A tryptophan on a helix, its broad indole ring available for packing, is the landmark of this site on the FAD assembly factor SdhE. Around it lie hydrophobic and charged side chains, with the target's C-terminal loop nearby. The binder is an antibody Fv. Every structure and change in binding described here comes from computational prediction, with no laboratory measurement behind it.

Target sequence: MLNNLETRRKRLKFRAWRRGFREADLILGPFVDLHAQDFDAVQLDELEALLEFPDQDLYEWIVEKTVEPPEASGEILQQIRAFRDQVYMNLGEDHGG

Starting design: VH: EVQLVQSGAEVKKPGSSVKVSCKASGGSLSDLIVNWVRQAPGQGLEWMGGILAIYGTANYAQKFQGRVTITADESTSTAYMELSSLRSEDTAVYFCARLDFSGGGITMIWGQGTMVTVSS VL: QSVLTQPPSASGTPGLRVTISCSGSSSISSSLPINWYQHLPGTAPKLLIHSNNKRASGVPDRFSGSKSGTSASLAISGLQSEDEADYYCAAYLILQLRSVFGGGTKLTVL

Folding the sequences together gives this model.
Amino acid sequence: MLNNLETRRKRLKFRAWRRGFREADLILGPFVDLHAQDFDAVQLDELEALLEFPDQDLYEWIVEKTVEPPEASGEILQQIRAFRDQVYMNLGEDHGG
Amino acid sequence: EVQLVQSGAEVKKPGSSVKVSCKASGGSLSDLIVNWVRQAPGQGLEWMGGILAIYGTANYAQKFQGRVTITADESTSTAYMELSSLRSEDTAVYFCARLDFSGGGITMIWGQGTMVTVSS
Amino acid sequence: QSVLTQPPSASGTPGLRVTISCSGSSSISSSLPINWYQHLPGTAPKLLIHSNNKRASGVPDRFSGSKSGTSASLAISGLQSEDEADYYCAAYLILQLRSVFGGGTKLTVL
């Protein structure tokens, strides 16, 4: 039987892989699988709120095509962007941001 | 714990095709990235292609584009790699592997390998 | 054009230390994690190091990894005859559904 935080982590893992937007799923899915197990309740709150935004908007914020609104800004989005850099070819040092 | 179990060794004639299966046991392929990698005798590990099982979309190494087809069947938790127009240089051990994120890093879980021998 | 480049061979003396290099091309991010595998022909590769420097479960302390920028190194101290194997650095380009392997280094223990 899973505890409350573990149940939230399982739901987040399921949702992050199944947004119906391949490029977003390939960043969010692995990110949640790698990191959500180490998130406390506050960090899980922030991640859950991010996953409620429309897929296209969230993806554009992750790849910094558009600027996120204040309610999406924060530590978790910044961590997702850092993970993006780990999975992209050659965007690191020359990235204008 | 997810294990990948591959189909058995095959001996093929030049010009034919081979289809290797890779079954996930103890889990599902639905949220997995599965790669196919081969090693010919005396050669290094060579990436052939990968698939995101939930979308069924695949990406192939340019060398194999047009000869390789990678698919996934979520209902049976099985991925497949089919290589056509076989030649002797396709003699190799073929591995499936899935990306794994559960151990705090980006790693792979490997199948046991399938020997494919192409000889006349 | 190789994304990850390794020397094709290396040798070491029993009981001493050997290092195997892996150089990333300018086409990859310096944030890209590097893994190391030990490979005996006919078997699945065995994970030694993930995340640049973290040992996989059950791997002896004498195996260590390091990374600076896009250059990575595997070190094997207390070298033993059973360490004779092929060693691969690897990385994963997740958006391309792709595994990248170095050319491999055949380690001989003399």

Heavy-chain and light-chain residues carry the prefixes H: and L:, and unprefixed residues belong to the target. Numbering runs sequentially along each chain. At the outset, the heavy chain surrounds the tryptophan, Trp17, while CDR-L3 reaches from Leu26 to the loop around Val87. Each step is compared with the template, the best design so far.

Step 1, L:Leu93Ala, is predicted to bind better. This CDR-L3 position rests against Met89 both before and after the mutation. The gains come next door: L:Leu95 forms a backbone-to-backbone hydrogen bond with Val87, and L:Gln96 packs against Tyr88 and bonds to the Met89 backbone, although H:Thr57 loses its hydrogen bond to Arg22. The smaller side chain probably lets the loops settle together. This design becomes the template.

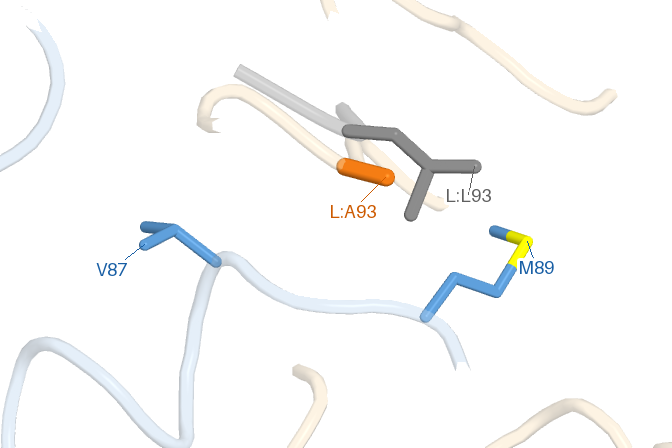
L:Leu93Ala beside Val87 and Met89, with the old side chain gray, the new one orange and target residues blue. These views use one predicted model apiece and draw its polar contacts as dashes; some don't hold up in repeat predictions, and the text doesn't count them.

Step 2 makes H:Tyr55Leu + L:Ala93Lys and is predicted to bind far worse. No reliable pose emerges, so we reason from the template. There, H:Tyr55 in CDR-H2 packs against Gly20, Arg22 and Asp25, and hydrogen-bonds to Asp25 and the backbone of Gly20 and Phe21. Leucine has no hydroxyl for such bonds, while lysine puts length and charge beside Met89. Either could be responsible, and neither is kept.

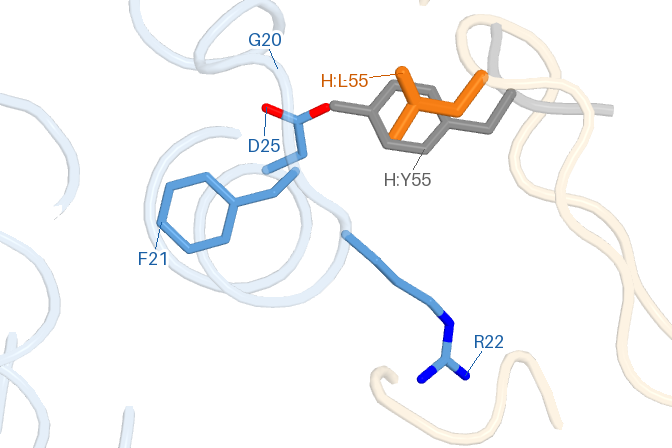
H:Tyr55Leu with Gly20, Phe21, Arg22 and Asp25.

With H:Asp31Thr + L:Ser31Arg in step 3, predicted binding is about the same. Threonine in CDR-H1 leans on Trp17 as aspartate did. In CDR-L1, where serine simply packed against Asp85, arginine adds a salt bridge, a backbone hydrogen bond and contact with Tyr88. However, L:Ser27 loses its backbone bond to Asn90, and some packing on Trp17 and Ile27 disappears. Gains and losses may cancel, and the template stands.

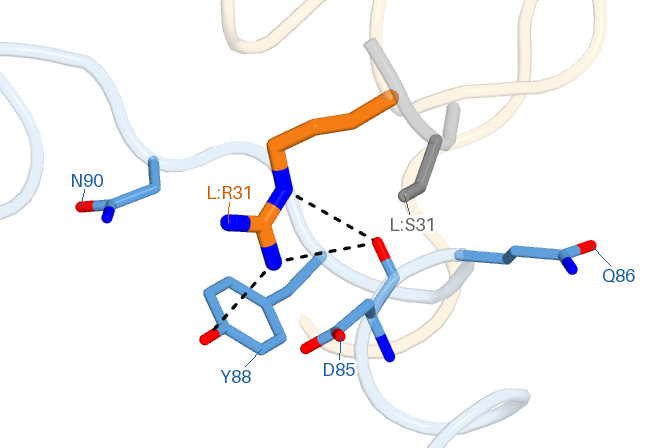
L:Ser31Arg with Asp85, Gln86, Tyr88 and Asn90.

In step 4, H:Asp31Ser + L:Gln96Ser leaves predicted binding essentially unchanged. Neither serine holds a steady contact, so the aspartate's packing on Trp17 and the glutamine's contacts with Tyr88, Met89 and Leu91 are gone. The backbone bonds from L:Ile94 and L:Leu95 to Val87 vanish too. The contacts do not explain why this costs so little. We keep the template.

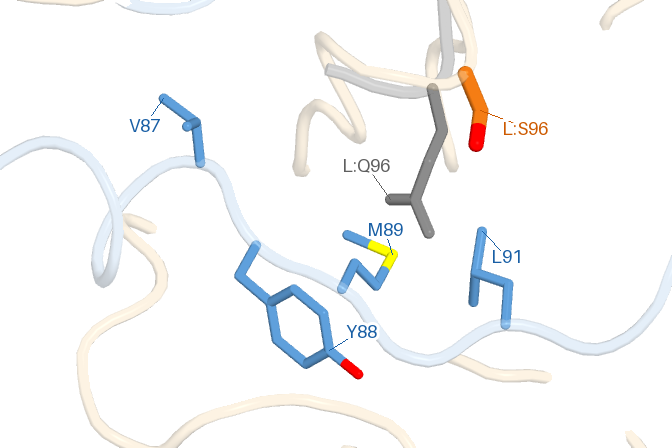
L:Gln96Ser with Val87, Tyr88, Met89 and Leu91.

Step 5 brings H:Ser30Asn + L:Ile94Tyr, which is predicted to bind far worse. The complex can no longer be modelled with confidence. In the template, H:Ser30 only grazes Arg18, whereas L:Ile94 sits against Pro30 and Val87 and pairs its backbone with Val87. A large aromatic ring may not fit there, though the pair does not isolate that effect. Both mutations are dropped.

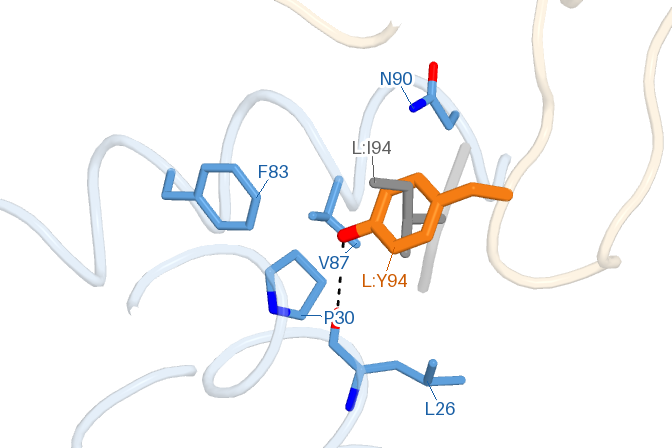
L:Ile94Tyr with Leu26, Pro30, Phe83, Val87 and Asn90.

For step 6, H:Asp31Thr + H:Leu52Val, the prediction is no real change. Threonine again touches Trp17. In CDR-H2, leucine packed against Trp17, Arg22 and Leu26, but the shorter valine only brushes Arg22 and Leu26. H:Phe101 also loses Trp17, while L:Ile94 picks up Leu26. This patch appears to tolerate some repacking, and the template stays.

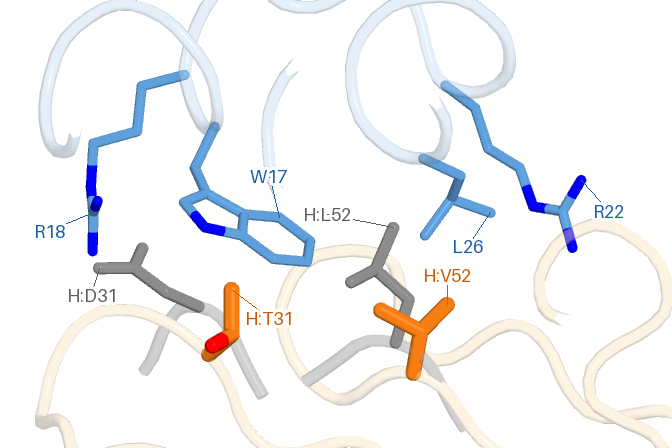
H:Leu52Val + H:Asp31Thr with Trp17, Arg18, Arg22 and Leu26.

Step 7, L:Leu32Val + L:Arg98Asn, is predicted to bind better. In CDR-L1, leucine's packing on Val87 gives way to faint contacts with Asp85, Gln86, Tyr88 and Met89. In CDR-L3, asparagine touches Leu91 as arginine did. Elsewhere, H:Ile106 loses Phe83. No new firm contact accounts for the gain; less bulk may ease the fit of the target's loop, but neither mutation can be credited alone. Both enter the template.

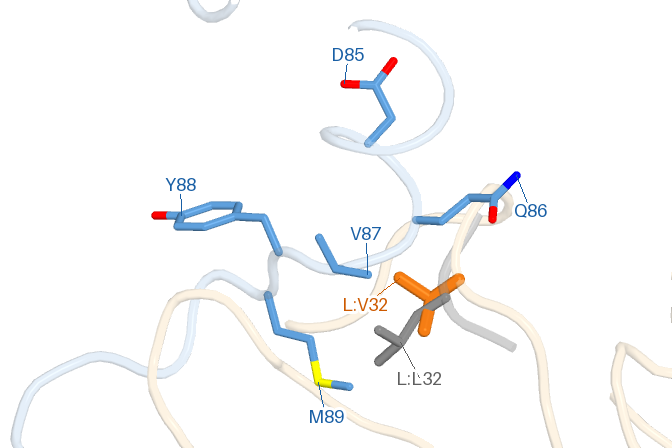
L:Leu32Val with Asp85, Gln86, Val87, Tyr88 and Met89.

The design in step 8, L:Gln96Pro, is predicted to bind worse. Glutamine packed on Tyr88 and bonded to the Met89 backbone, while proline makes only glancing contact with Met89 and Leu91. Serine gave up the same interactions in step 4 without an evident penalty, so the likelier problem is proline itself, which restricts the backbone and lacks an amide hydrogen. Glutamine stays.

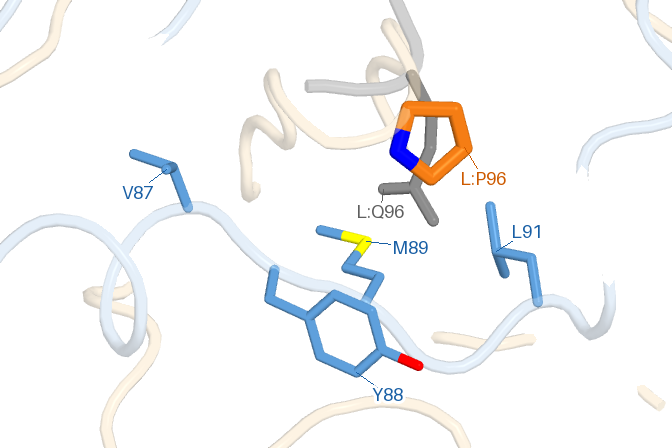
L:Gln96Pro with Val87, Tyr88, Met89 and Leu91.

Step 9 combines H:Phe101Trp + L:Val100Asn and is predicted to bind worse. In CDR-H3, tryptophan keeps phenylalanine's packing on Trp17, Pro30, Asp33 and Leu34 and adds a hydrogen bond to Asp33, but H:Ile33 loses Trp17. In the light chain, valine touched Met89, whereas asparagine touches Gly97 instead. Crowding by the larger ring or lost hydrophobic contact with Met89 could outweigh the new bond. The pair is set aside.

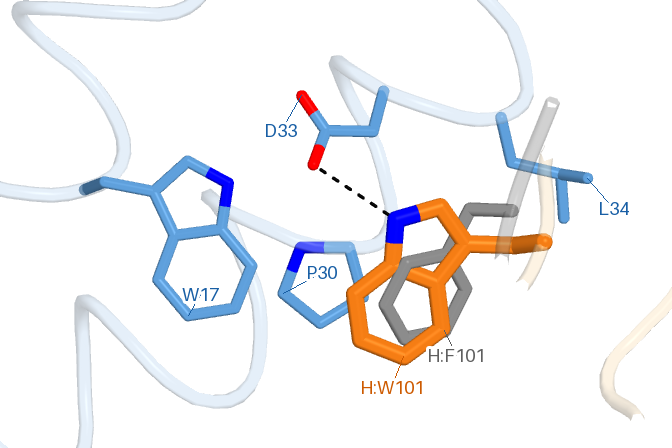
H:Phe101Trp with Trp17, Pro30, Asp33 and Leu34.

H:Asp31Arg, in step 10, is predicted to bind about as well as the template. Arginine preserves the packing on Trp17 and adds a salt bridge to Asp33. Salt bridges near solvent often bring little, because both charges must give up favorable interactions with water, and that may apply here. The mutation is not retained.

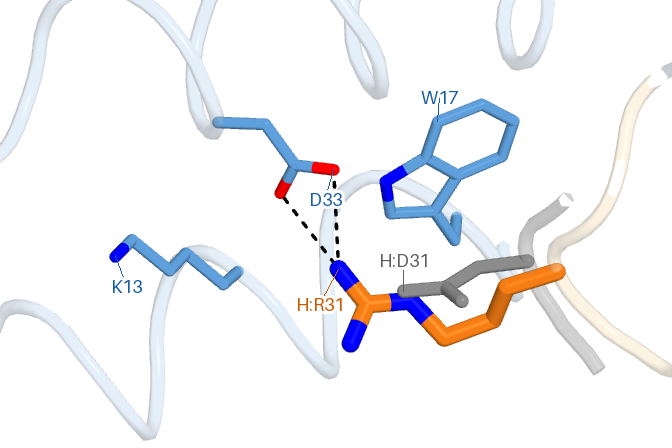
H:Asp31Arg with Lys13, Trp17 and Asp33.

Step 11 repeats H:Asp31Ser + L:Gln96Ser on the current template, and predicted binding holds level. This time H:Ser31 keeps the contact with Trp17. L:Ser96 gives up Tyr88 and the bond to Met89, and just skims Leu91. The glutamine side chain again looks dispensable, but the template is unchanged.

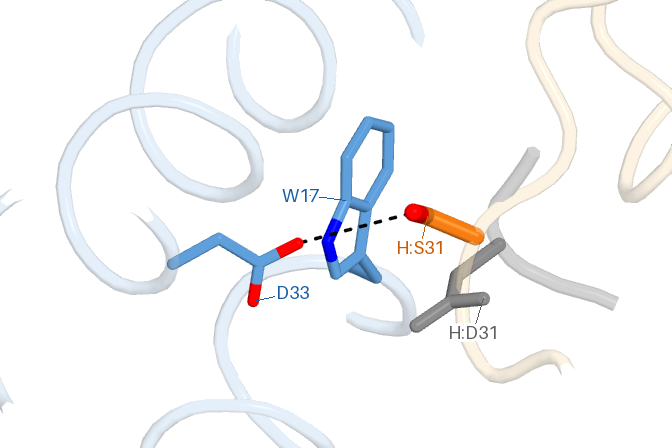
H:Asp31Ser with Trp17 and Asp33.

In step 12, H:Phe101Trp + L:Leu97Arg is predicted to bind far worse. No trustworthy arrangement of the complex is found. The same tryptophan still gave a pose in step 9, so suspicion falls on the arginine, or on the combination. L:Leu97 packs on Leu26, and a charged group is a poor match for that hydrophobic surface. Neither mutation goes forward.

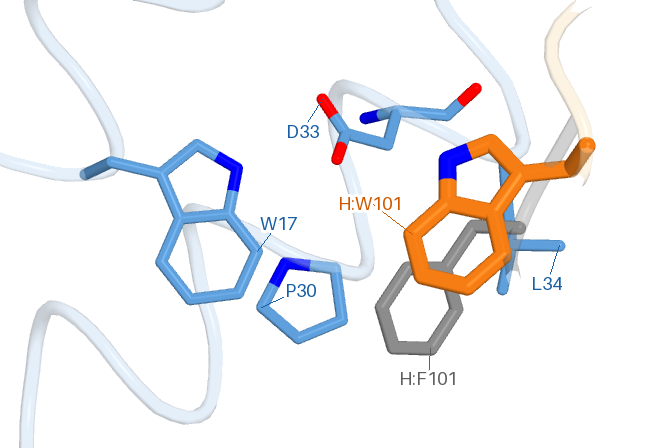
H:Phe101Trp, with the variant laid onto the earlier design's pose, beside Trp17, Pro30, Asp33 and Leu34.

Step 13 takes H:Asp31Ser alone, with no appreciable change in predicted binding. Serine lies against Trp17 as aspartate did, and H:Ile106 regains Phe83. This makes it unlikely that step 11 hid a large gain behind a large loss. The template remains.

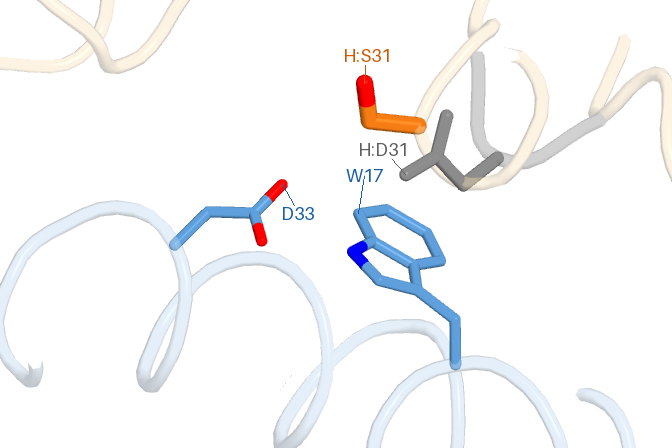
H:Asp31Ser by itself, with Trp17 and Asp33.

Step 14, H:Asp31Thr + H:Ile54Leu, is predicted to bind better. Threonine maintains contact with Trp17. In CDR-H2, isoleucine packed on Arg18, whereas leucine lightly touches Trp17, Arg18 and Asp25, and H:Tyr55 loses its bond to the Gly20 backbone. These contacts offer no clear reason for the improvement. Threonine appeared earlier without a net gain, but with other partners, so we cannot divide the credit. The pair joins the template.

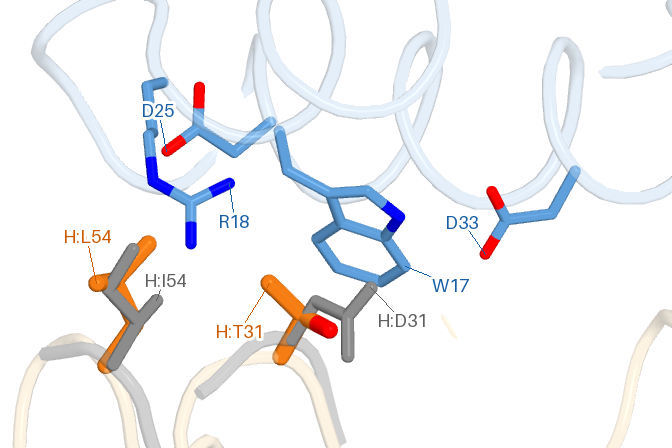
H:Asp31Thr + H:Ile54Leu with Trp17, Arg18, Asp25 and Asp33.

After H:Leu54Val in step 15, predicted binding is much the same. Leucine's light contacts with Trp17, Arg18 and Asp25 disappear, and valine makes no lasting ones, suggesting that direct packing here contributes little. Leucine is kept.

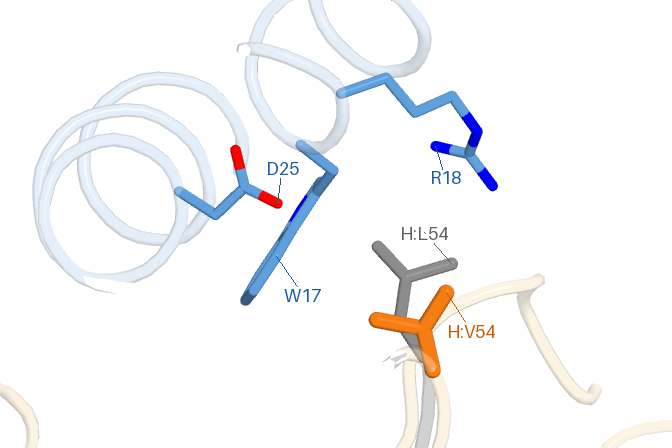
H:Leu54Val with Trp17, Arg18 and Asp25.

The best design overall is the template from step 14, carrying H:Asp31Thr + H:Ile54Leu + L:Leu32Val + L:Arg98Asn + L:Leu93Ala. It is predicted to bind far better than the starting design, with a confidently modelled interface.

Final design: VH: EVQLVQSGAEVKKPGSSVKVSCKASGGSLSTLIVNWVRQAPGQGLEWMGGILALYGTANYAQKFQGRVTITADESTSTAYMELSSLRSEDTAVYFCARLDFSGGGITMIWGQGTMVTVSS VL: QSVLTQPPSASGTPGLRVTISCSGSSSISSSVPINWYQHLPGTAPKLLIHSNNKRASGVPDRFSGSKSGTSASLAISGLQSEDEADYYCAAYAILQLNSVFGGGTKLTVL

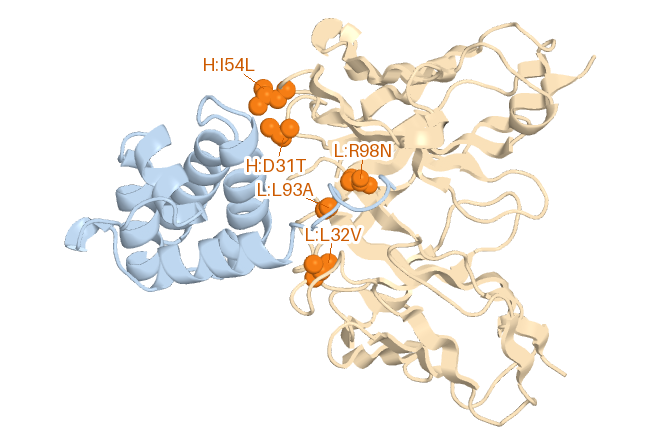
The whole final complex, with the target pale blue, the binder pale orange and side chains that differ from the start as orange spheres.

The predictions favor a binder that covers the helical face with hydrophobic side chains and lies close along the C-terminal loop. H:Phe101 spans Trp17, Pro30, Asp33 and Leu34, while H:Ile33, H:Leu52, L:Ile94, L:Leu95 and L:Leu97 gather around Leu26. H:Tyr55 supplies a ring and a hydroxyl for Phe21, Arg22 and Asp25. Along the loop, L:Ile94 and L:Leu95 pair their backbones with Val87, and the favored side chains are compact: alanine at L:93 and, as a pair, valine at L:32 with asparagine at L:98. H:31 accepts varied polar residues and L:96 tolerates serine, while added salt bridges to Asp33 or Asp85 bring no net predicted gain.

The predictions argue against proline at L:96. More tentatively, since these were tried only in pairs, they disfavor larger rings at L:94 or H:101, positive charge at L:93 or L:97, asparagine at H:30 or L:100, and losing the tyrosine at H:55.